# Tuning a nanobody against the nicking enzyme V.NmeAIP

A lone tryptophan sits on a strand in the binding site on V.NmeAIP, a type II nicking enzyme from Neisseria meningitidis. The site also takes in a histidine-bearing loop and helices rich in charged residues.

Target sequence, possibly a single domain: MTDIFTTSKRSFVMLKIHSKETKPEVLVRKFLFFQGFRYRKNDKRYVGKPDIVLSKYKTVVFIHGCFWYGHSCNKGHIPKSNTDFWLEKITKNCERDIKNETELEKIGFKVIVVWECELKNKAICRERLNRLVREIKDAV

Starting nanobody: QLQLVESGGGLVQAGGSMRLSCAASGTSSINTAGWHRQAPGKQRELVAKIRAEFTGYDDSVKGRFTISRDNTKNTVYLQMNSLKVEDTAVYYCAASAGTSTVLSYWGQGTQVTVSS

This is the structural model for those sequences.
Amino acid sequence: MTDIFTTSKRSFVMLKIHSKETKPEVLVRKFLFFQGFRYRKNDKRYVGKPDIVLSKYKTVVFIHGCFWYGHSCNKGHIPKSNTDFWLEKITKNCERDIKNETELEKIGFKVIVVWECELKNKAICRERLNRLVREIKDAV
Amino acid sequence: QLQLVESGGGLVQAGGSMRLSCAASGTSSINTAGWHRQAPGKQRELVAKIRAEFTGYDDSVKGRFTISRDNTKNTVYLQMNSLKVEDTAVYYCAASAGTSTVLSYWGQGTQVTVSS
């Protein structure tokens, strides 16, 4: 039985969640579950199929790969070979992302993006996930 | 941190054009910026949003309004063409900073009045 509320179990859960083999979206979902949040995942009823939908907080969370969404970090660099191909793919993703965010915000949702580069280092990841909790709980 | 100051609002005839500016200052760069508006008796609504060169628009302004940014001036613009009386509102600039996409910085607003 998993007891996510004891101090030792919470520490073990955090270590298991943050591993190099854990997909970013799974890491974030497990952390939020540990924090006591209830959410829907990959909800197709909402444009963009947000990775996480927290109805209580009128909030959606997208977890984006830095490459595919053109993030300004080092991992968002566009390859020099086939540059036009990659620019087109990334451009289409970014255009769709902004459009989907605009539609979600129009129906009253707060939209939060978590970048994979923010989740790689354990210390940075802990800080980002703590900020995510605050962002979810902040009143609109 | 960011501070946002709008300018460019005022009175304009229906069918006319107007350009709003939003100058950002502070220690952070803009990640995402947007324009919202609030007409009398209505809730604040998103008008346009920009991240890098990618844009999104409310259906009521598509084809008439254009959001853009000039990173060298740290300024965001809203070009409003073919203005209608129903575009009358206080227009607010909003932005996120750093790596955040949450629009948490807001300007004071600038009035746009479209007369028939």
């Amino acid at each position: 039985m998993t007891d996510i509320f004891t101090t030792s179990k919470r520490s073990f859960v955090m270590l298991k969640i943050h591993s190099k083999e854990t997909k970013p979206e799974v890491l974030v979902r497990k952390f939020l579950f540990f924090q006591g949040f209830r959410y829907r995942k990959n909800d197709k009823r909402y444009v963009g199929k947000p990775d996480i939908v927290l109805s209580k907080y009128k909030t959606v969370v997208f977890i984006h790969g830095c490459f595919w969404y053109g993030h300004s970090c080092n991992k968002g660099h566009i390859p020099k070979s086939n540059t036009d191909f990659w620019l087109e793919k990334i451009t289409k993703n970014c255009e769709r992302d902004i459009k989907n965010e605009t539609e979600l915000e129009k129906i009253g949702f707060k939209v939060i993006v978590v970048w994979e580069c923010e989740l790689k280092n354990k210390a940075i990841c802990r800080e980002r996930l703590n900020r995510l909790v605050r962002e979810i709980k902040d009143a609109v | 941190q960011l501070q946002l100051v709008e300018s460019g609002g005022g009175l304009v005839q229906a069918g006319g054009s107007m350009r709003l500016s939003c100058a950002a200052s502070g220690t952070s760069s803009i990640n995402t910026a947007g324009w919202h508006r609030q007409a009398p008796g209505k809730q604040r609504e998103l008008v346009a949003k920009i991240r890098a060169e990618f844009t999104g628009y409310d259906d009521s302004v598509k084809g008439r309004f254009t959001i853009s940014r000039d990173n060298t001036k740290n300024t965001v613009y809203l070009q409003m063409n073919s203005l209608k009386v129903e575009d009358t509102a206080v227009y607010y600039c909003a932005a996120s900073a750093g790596t955040s996409t949450v629009l948490s910085y807001w300007g004071q607003g600038t009035q746009v009045t479209v007369s028939s």

All structures and effects on binding here are computed rather than measured, and may be mistaken. Numbering runs sequentially along each chain, without an antibody scheme. Each candidate mutates the working design, the best nanobody so far.

## T55W

Does CDR2 have a use for tryptophan at position 55? The mutation is predicted to be damaging. Thr55 only grazes the target's Ile98, and the mutant cannot be placed reliably, so crowding by the large ring is only a guess.

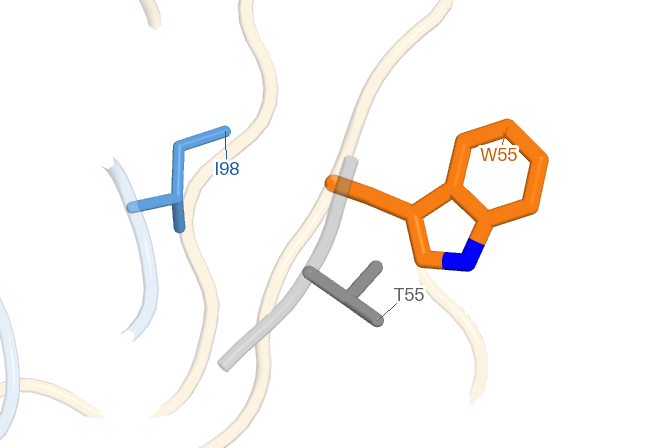
T55W near target Ile98, with the old side chain gray, the new one orange and target residues blue. In every panel, a dashed line is a polar contact in that particular model; only those that persist from model to model count as bonds in the text.

## T101M

What happens when methionine replaces Thr101 in CDR3? Predicted binding is reduced. Threonine rests against the target's Val113 and hydrogen-bonds to its backbone. The new contacts are uncertain, but methionine has no hydroxyl to offer that strand.

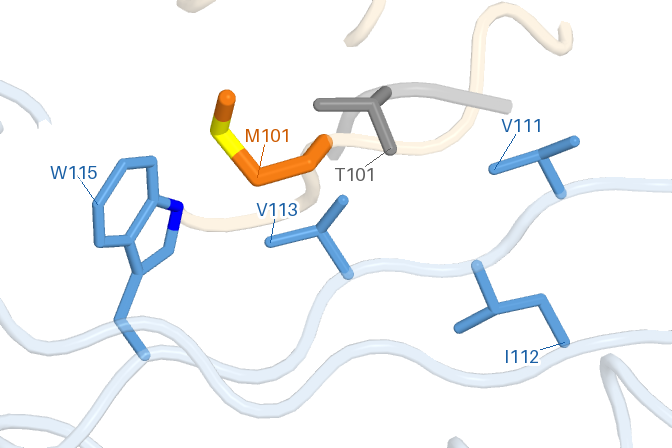
T101M beside target Val111, Ile112, Val113 and Trp115.

## T101I

How does isoleucine, branched like threonine, fare there? It too is disfavored by the calculation, with no dependable placement. Both replacements could supply nonpolar contact with target Val113, which suggests that threonine's hydroxyl or small size matters. Thr101 stays.

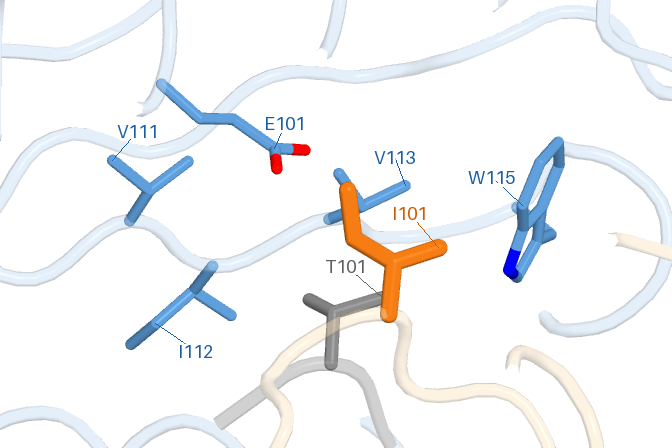
T101I with target Glu101, Val111, Val113 and Trp115.

## F54H and V102D

What if CDR2 and CDR3 each become more polar? Predicted binding is about unchanged, and neither mutation is kept. Phe54 lies against target Thr91 and Cys94, while Val102 skims target Val111, Ile112 and Glu135. The new arrangement is too uncertain to explain the result.

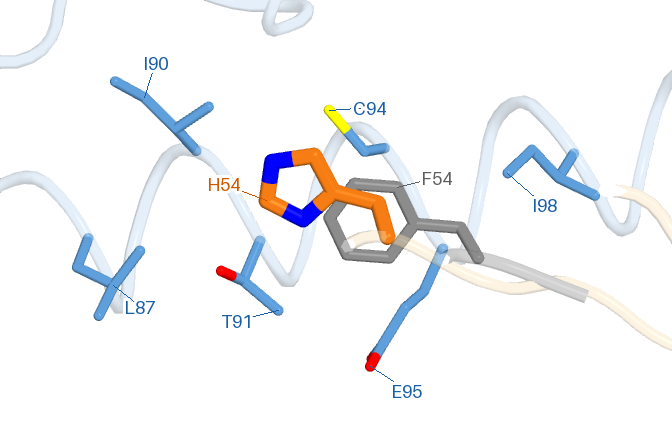
F54H near target Thr91, Cys94, Glu95 and Ile98.

## E53G and T99Y

How do glycine in CDR2 and tyrosine in CDR3 work together? This candidate is less likely to bind, by the model. Glu53 has no stable partner, whereas Thr99 hydrogen-bonds to target Glu118. Without a trustworthy structure, neither mutation can be singled out.

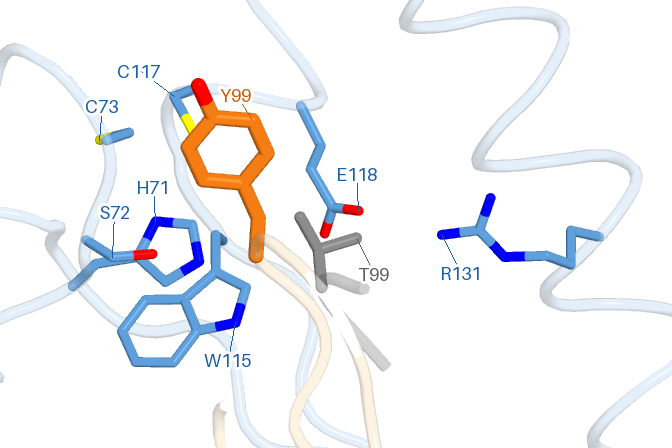
T99Y among target His71, Trp115, Cys117 and Glu118.

## T99P

Can CDR3 take a rigid proline at position 99? The mutation is predicted to be tolerated, though it is not adopted. The hydrogen bond to target Glu118 becomes a packing contact. Meanwhile, binder Ser100 gains a hydrogen bond to target Glu135 and binder Val102 settles against target Ile112, perhaps compensating.

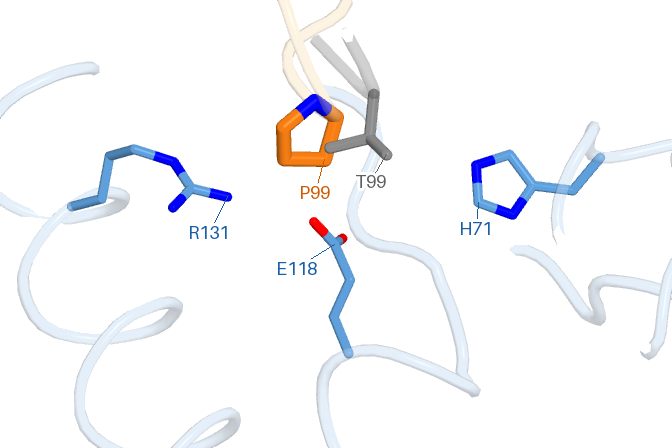
T99P with target His71, Glu118 and Arg131.

## F54Y and G56A

What do an extra hydroxyl and methyl do in CDR2? Together they are expected to enhance affinity slightly. Tyr54 keeps phenylalanine's contacts with target Thr91 and Cys94 and adds Glu95. Where Gly56 hardly reaches target Ile98, Ala56 fits against that residue and its helical neighbors Lys99 and Thr102.

Elsewhere, binder Val102 meets target Ile112, and binder Lys62 no longer sits near the like-charged target Lys99. A closer fit to the helix plausibly helps, though neither mutation is tested alone. Both enter the working design.

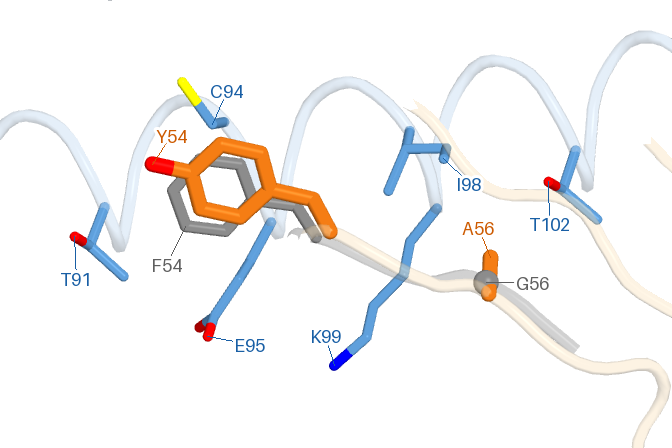
F54Y and G56A along target Thr91, Cys94, Glu95, Ile98, Lys99 and Thr102.

## A33G and T55A

Does trimming side chains in CDR1 and CDR2 matter? The calculation shows no real preference, so the working design stands. Position 33 has no steady partner either way. Thr55 brushes target Ile98 and Lys99, and alanine only Ile98. Nearby packing is rearranged, with binder Val102 trading target Ile112 for Val140.

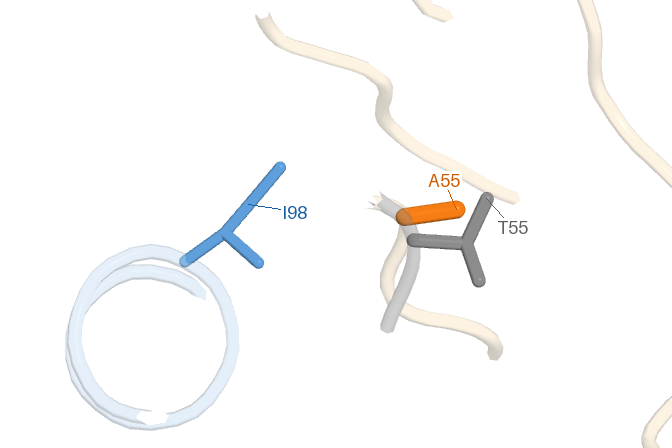
T55A beside target Ile98.

## T99I

Would nonpolar isoleucine suit position 99? It is expected to reduce affinity. Its side chain cannot reproduce threonine's hydrogen bond to target Glu118, yet proline loses that bond without apparent cost. With no reliable placement, the difference remains unexplained.

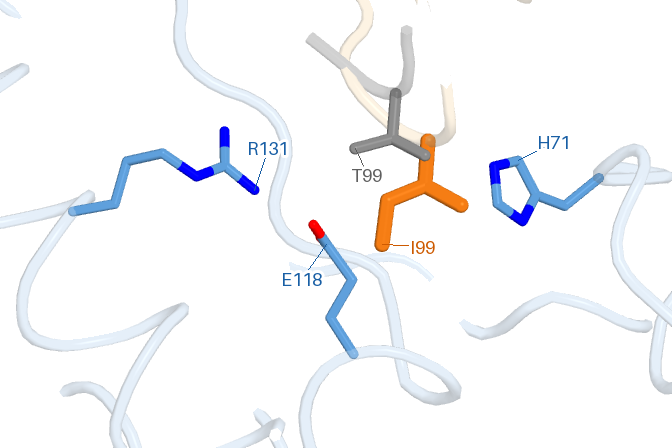
T99I near target His71, Glu118 and Arg131.

## V102K

What does a positive charge do at CDR3 position 102? Predicted binding is sharply reduced. Val102 leans on target Ile112, and the lysine candidate has no convincing bound structure. A long, charged chain may fit this nonpolar contact poorly. Charge alone seems an insufficient reason, since aspartate is tolerated in an earlier pair.

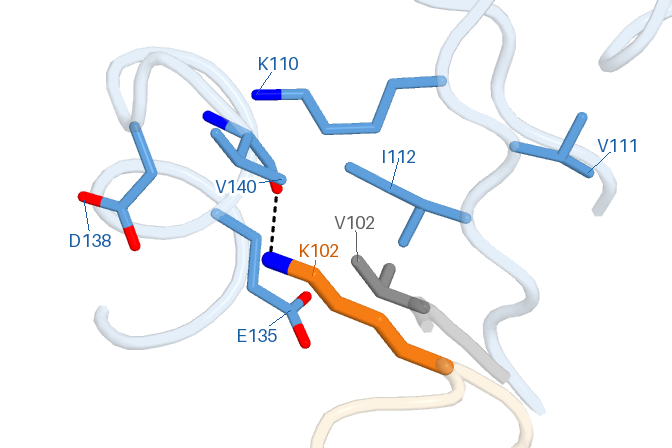
V102K with target Lys110, Ile112, Glu135 and Asp138.

## T32V and T55A

How does T55A behave alongside valine in CDR1? The pair is predicted to be tolerated, but is left behind. Neither residue at position 32 engages the target steadily, and Ala55 again retains only a light touch on target Ile98. Other binder residues gain packing with target Glu105 and Glu135 and lose it with Lys99 and Ile112.

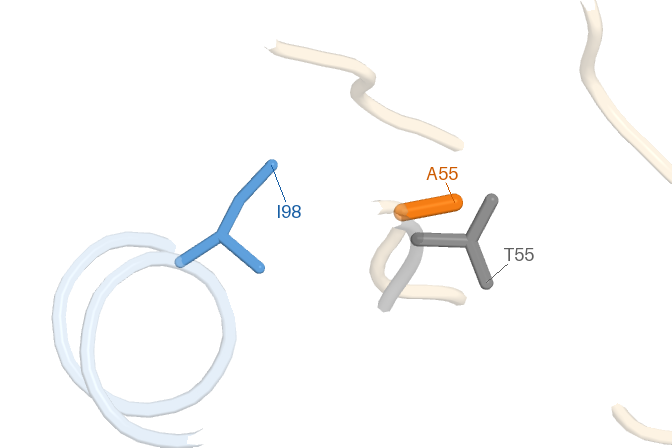
T55A next to target Ile98.

## Y54F and T99Y

What if position 54 reverts to phenylalanine while position 99 becomes tyrosine? Predicted binding is essentially unchanged, and neither is retained. Phe54 keeps tyrosine's contacts with target Thr91, Cys94 and Glu95, suggesting that the ring provides them. Tyr99 gives up threonine's bond to target Glu118 for contact with target His71 and a backbone hydrogen bond to target Trp115.

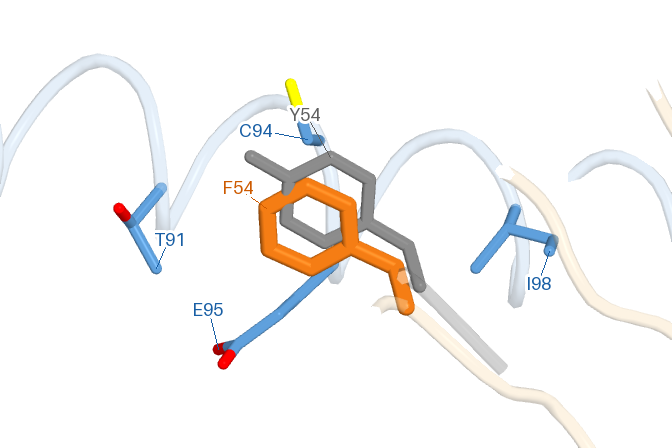
Y54F against target Thr91, Cys94, Glu95 and Ile98.

## S29T, A52D, T55A and L103W

What comes of mutating all three CDRs at once? This candidate is far more likely to bind, by the model, and becomes the working design. In CDR3, Leu103 has no lasting contact, but Trp103 hydrogen-bonds to target Glu105, whose carboxylate suits the indole NH. Positions 29 in CDR1 and 52 in CDR2 remain without steady partners, and Ala55 just grazes target Ile98.

Binder Leu46 also gains contact with target Glu105, and binder Thr101 bonds to the backbone of target Val111, while binder Val102 loses its packing with target Ile112. Trp103 offers the most visible explanation, but the gain belongs to the set.

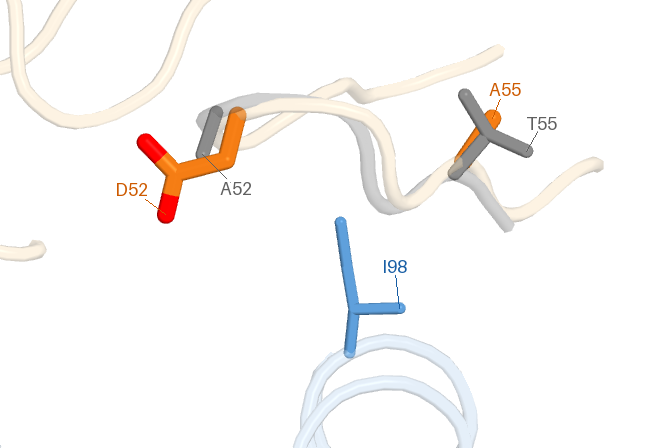
T55A and A52D with target Ile98.

## T99R

How does arginine fare at position 99? The mutation is predicted to be neutral and is not kept. Thr99 by now hydrogen-bonds to target Glu118 and Arg131. Arginine instead lies against target His71 and Glu118 without forming a salt bridge, and binder Asp59 loses its bridge to target Lys106. Opposite charges that meet need not pair.

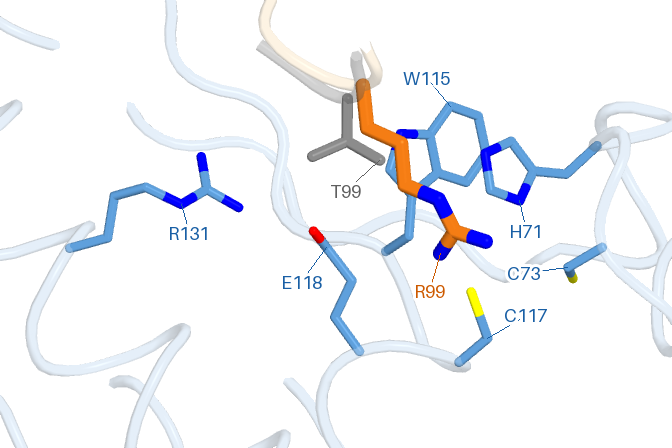
T99R among target His71, Trp115, Glu118 and Arg131.

## T99Y

What does tyrosine do here as the sole mutation? It is slightly favored by the calculation and joins the working design. Threonine's hydrogen bonds go, but Tyr99 nestles against target His71, Trp115, Cys117 and Glu118 and makes a backbone hydrogen bond to that tryptophan. The ring's broader contact probably repays the loss. Its earlier appearances involve other mutations and different working designs, which may explain their different outcomes.

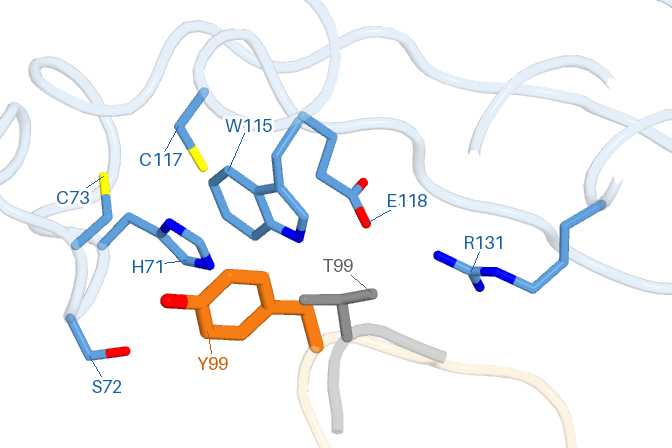
T99Y with target His71, Trp115, Cys117 and Glu118.

## I50V

Does shortening Ile50 in CDR2 make a difference? Predicted binding stays about level, and isoleucine remains. Either side chain scarcely reaches target Ile98. Binder Tyr99 loses its backbone bond to target Trp115, suggesting that this bond is not essential.

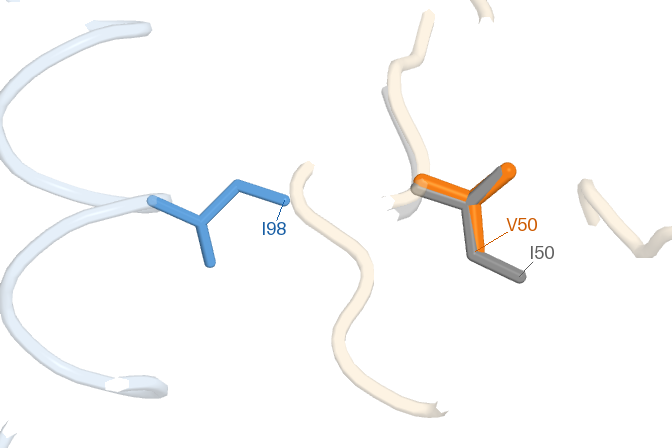
I50V near target Ile98.

## What this target wants

The best design carries S29T, A52D, F54Y, T55A, G56A, T99Y and L103W. Its predicted binding is greatly improved over the start, with moderate confidence in the modelled interface.

Final sequence: QLQLVESGGGLVQAGGSMRLSCAASGTSTINTAGWHRQAPGKQRELVAKIRDEYAAYDDSVKGRFTISRDNTKNTVYLQMNSLKVEDTAVYYCAASAGYSTVWSYWGQGTQVTVSS

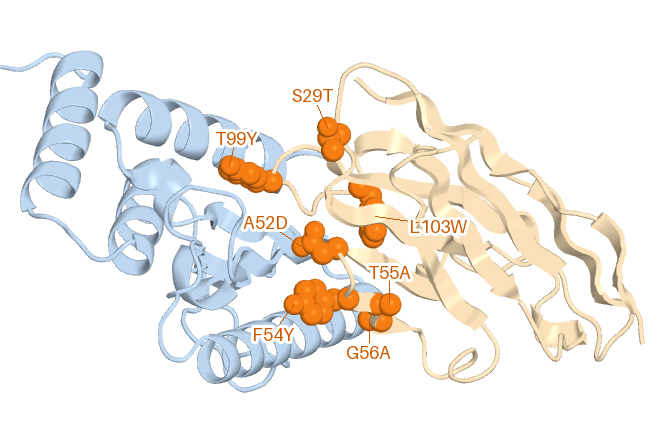
The final complex, with the target pale blue, the binder pale orange and side chains that differ from the start as orange spheres.

Along the target helix from Thr91 to Lys106, the predictions favor an aromatic ring at binder position 54, alanine at 56 and the framework's Leu46 for packing. Complementary charges accompany them: binder Lys49 pairs with target Glu101 and Glu105, binder Arg51 with target Asp97 and Glu101, and binder Asp59 with target Lys106. Leu46 and these charged residues are never varied.

In CDR3, the predictions favor a small hydrogen-bonding threonine at 101 against the target strand and, modestly, tyrosine at 99 beside target His71 and Trp115. They also favor tryptophan at 103 facing target Glu105, together with its companion mutations. They disfavor tryptophan at 55, isoleucine at 99, methionine or isoleucine at 101 and, most strongly, lysine at 102.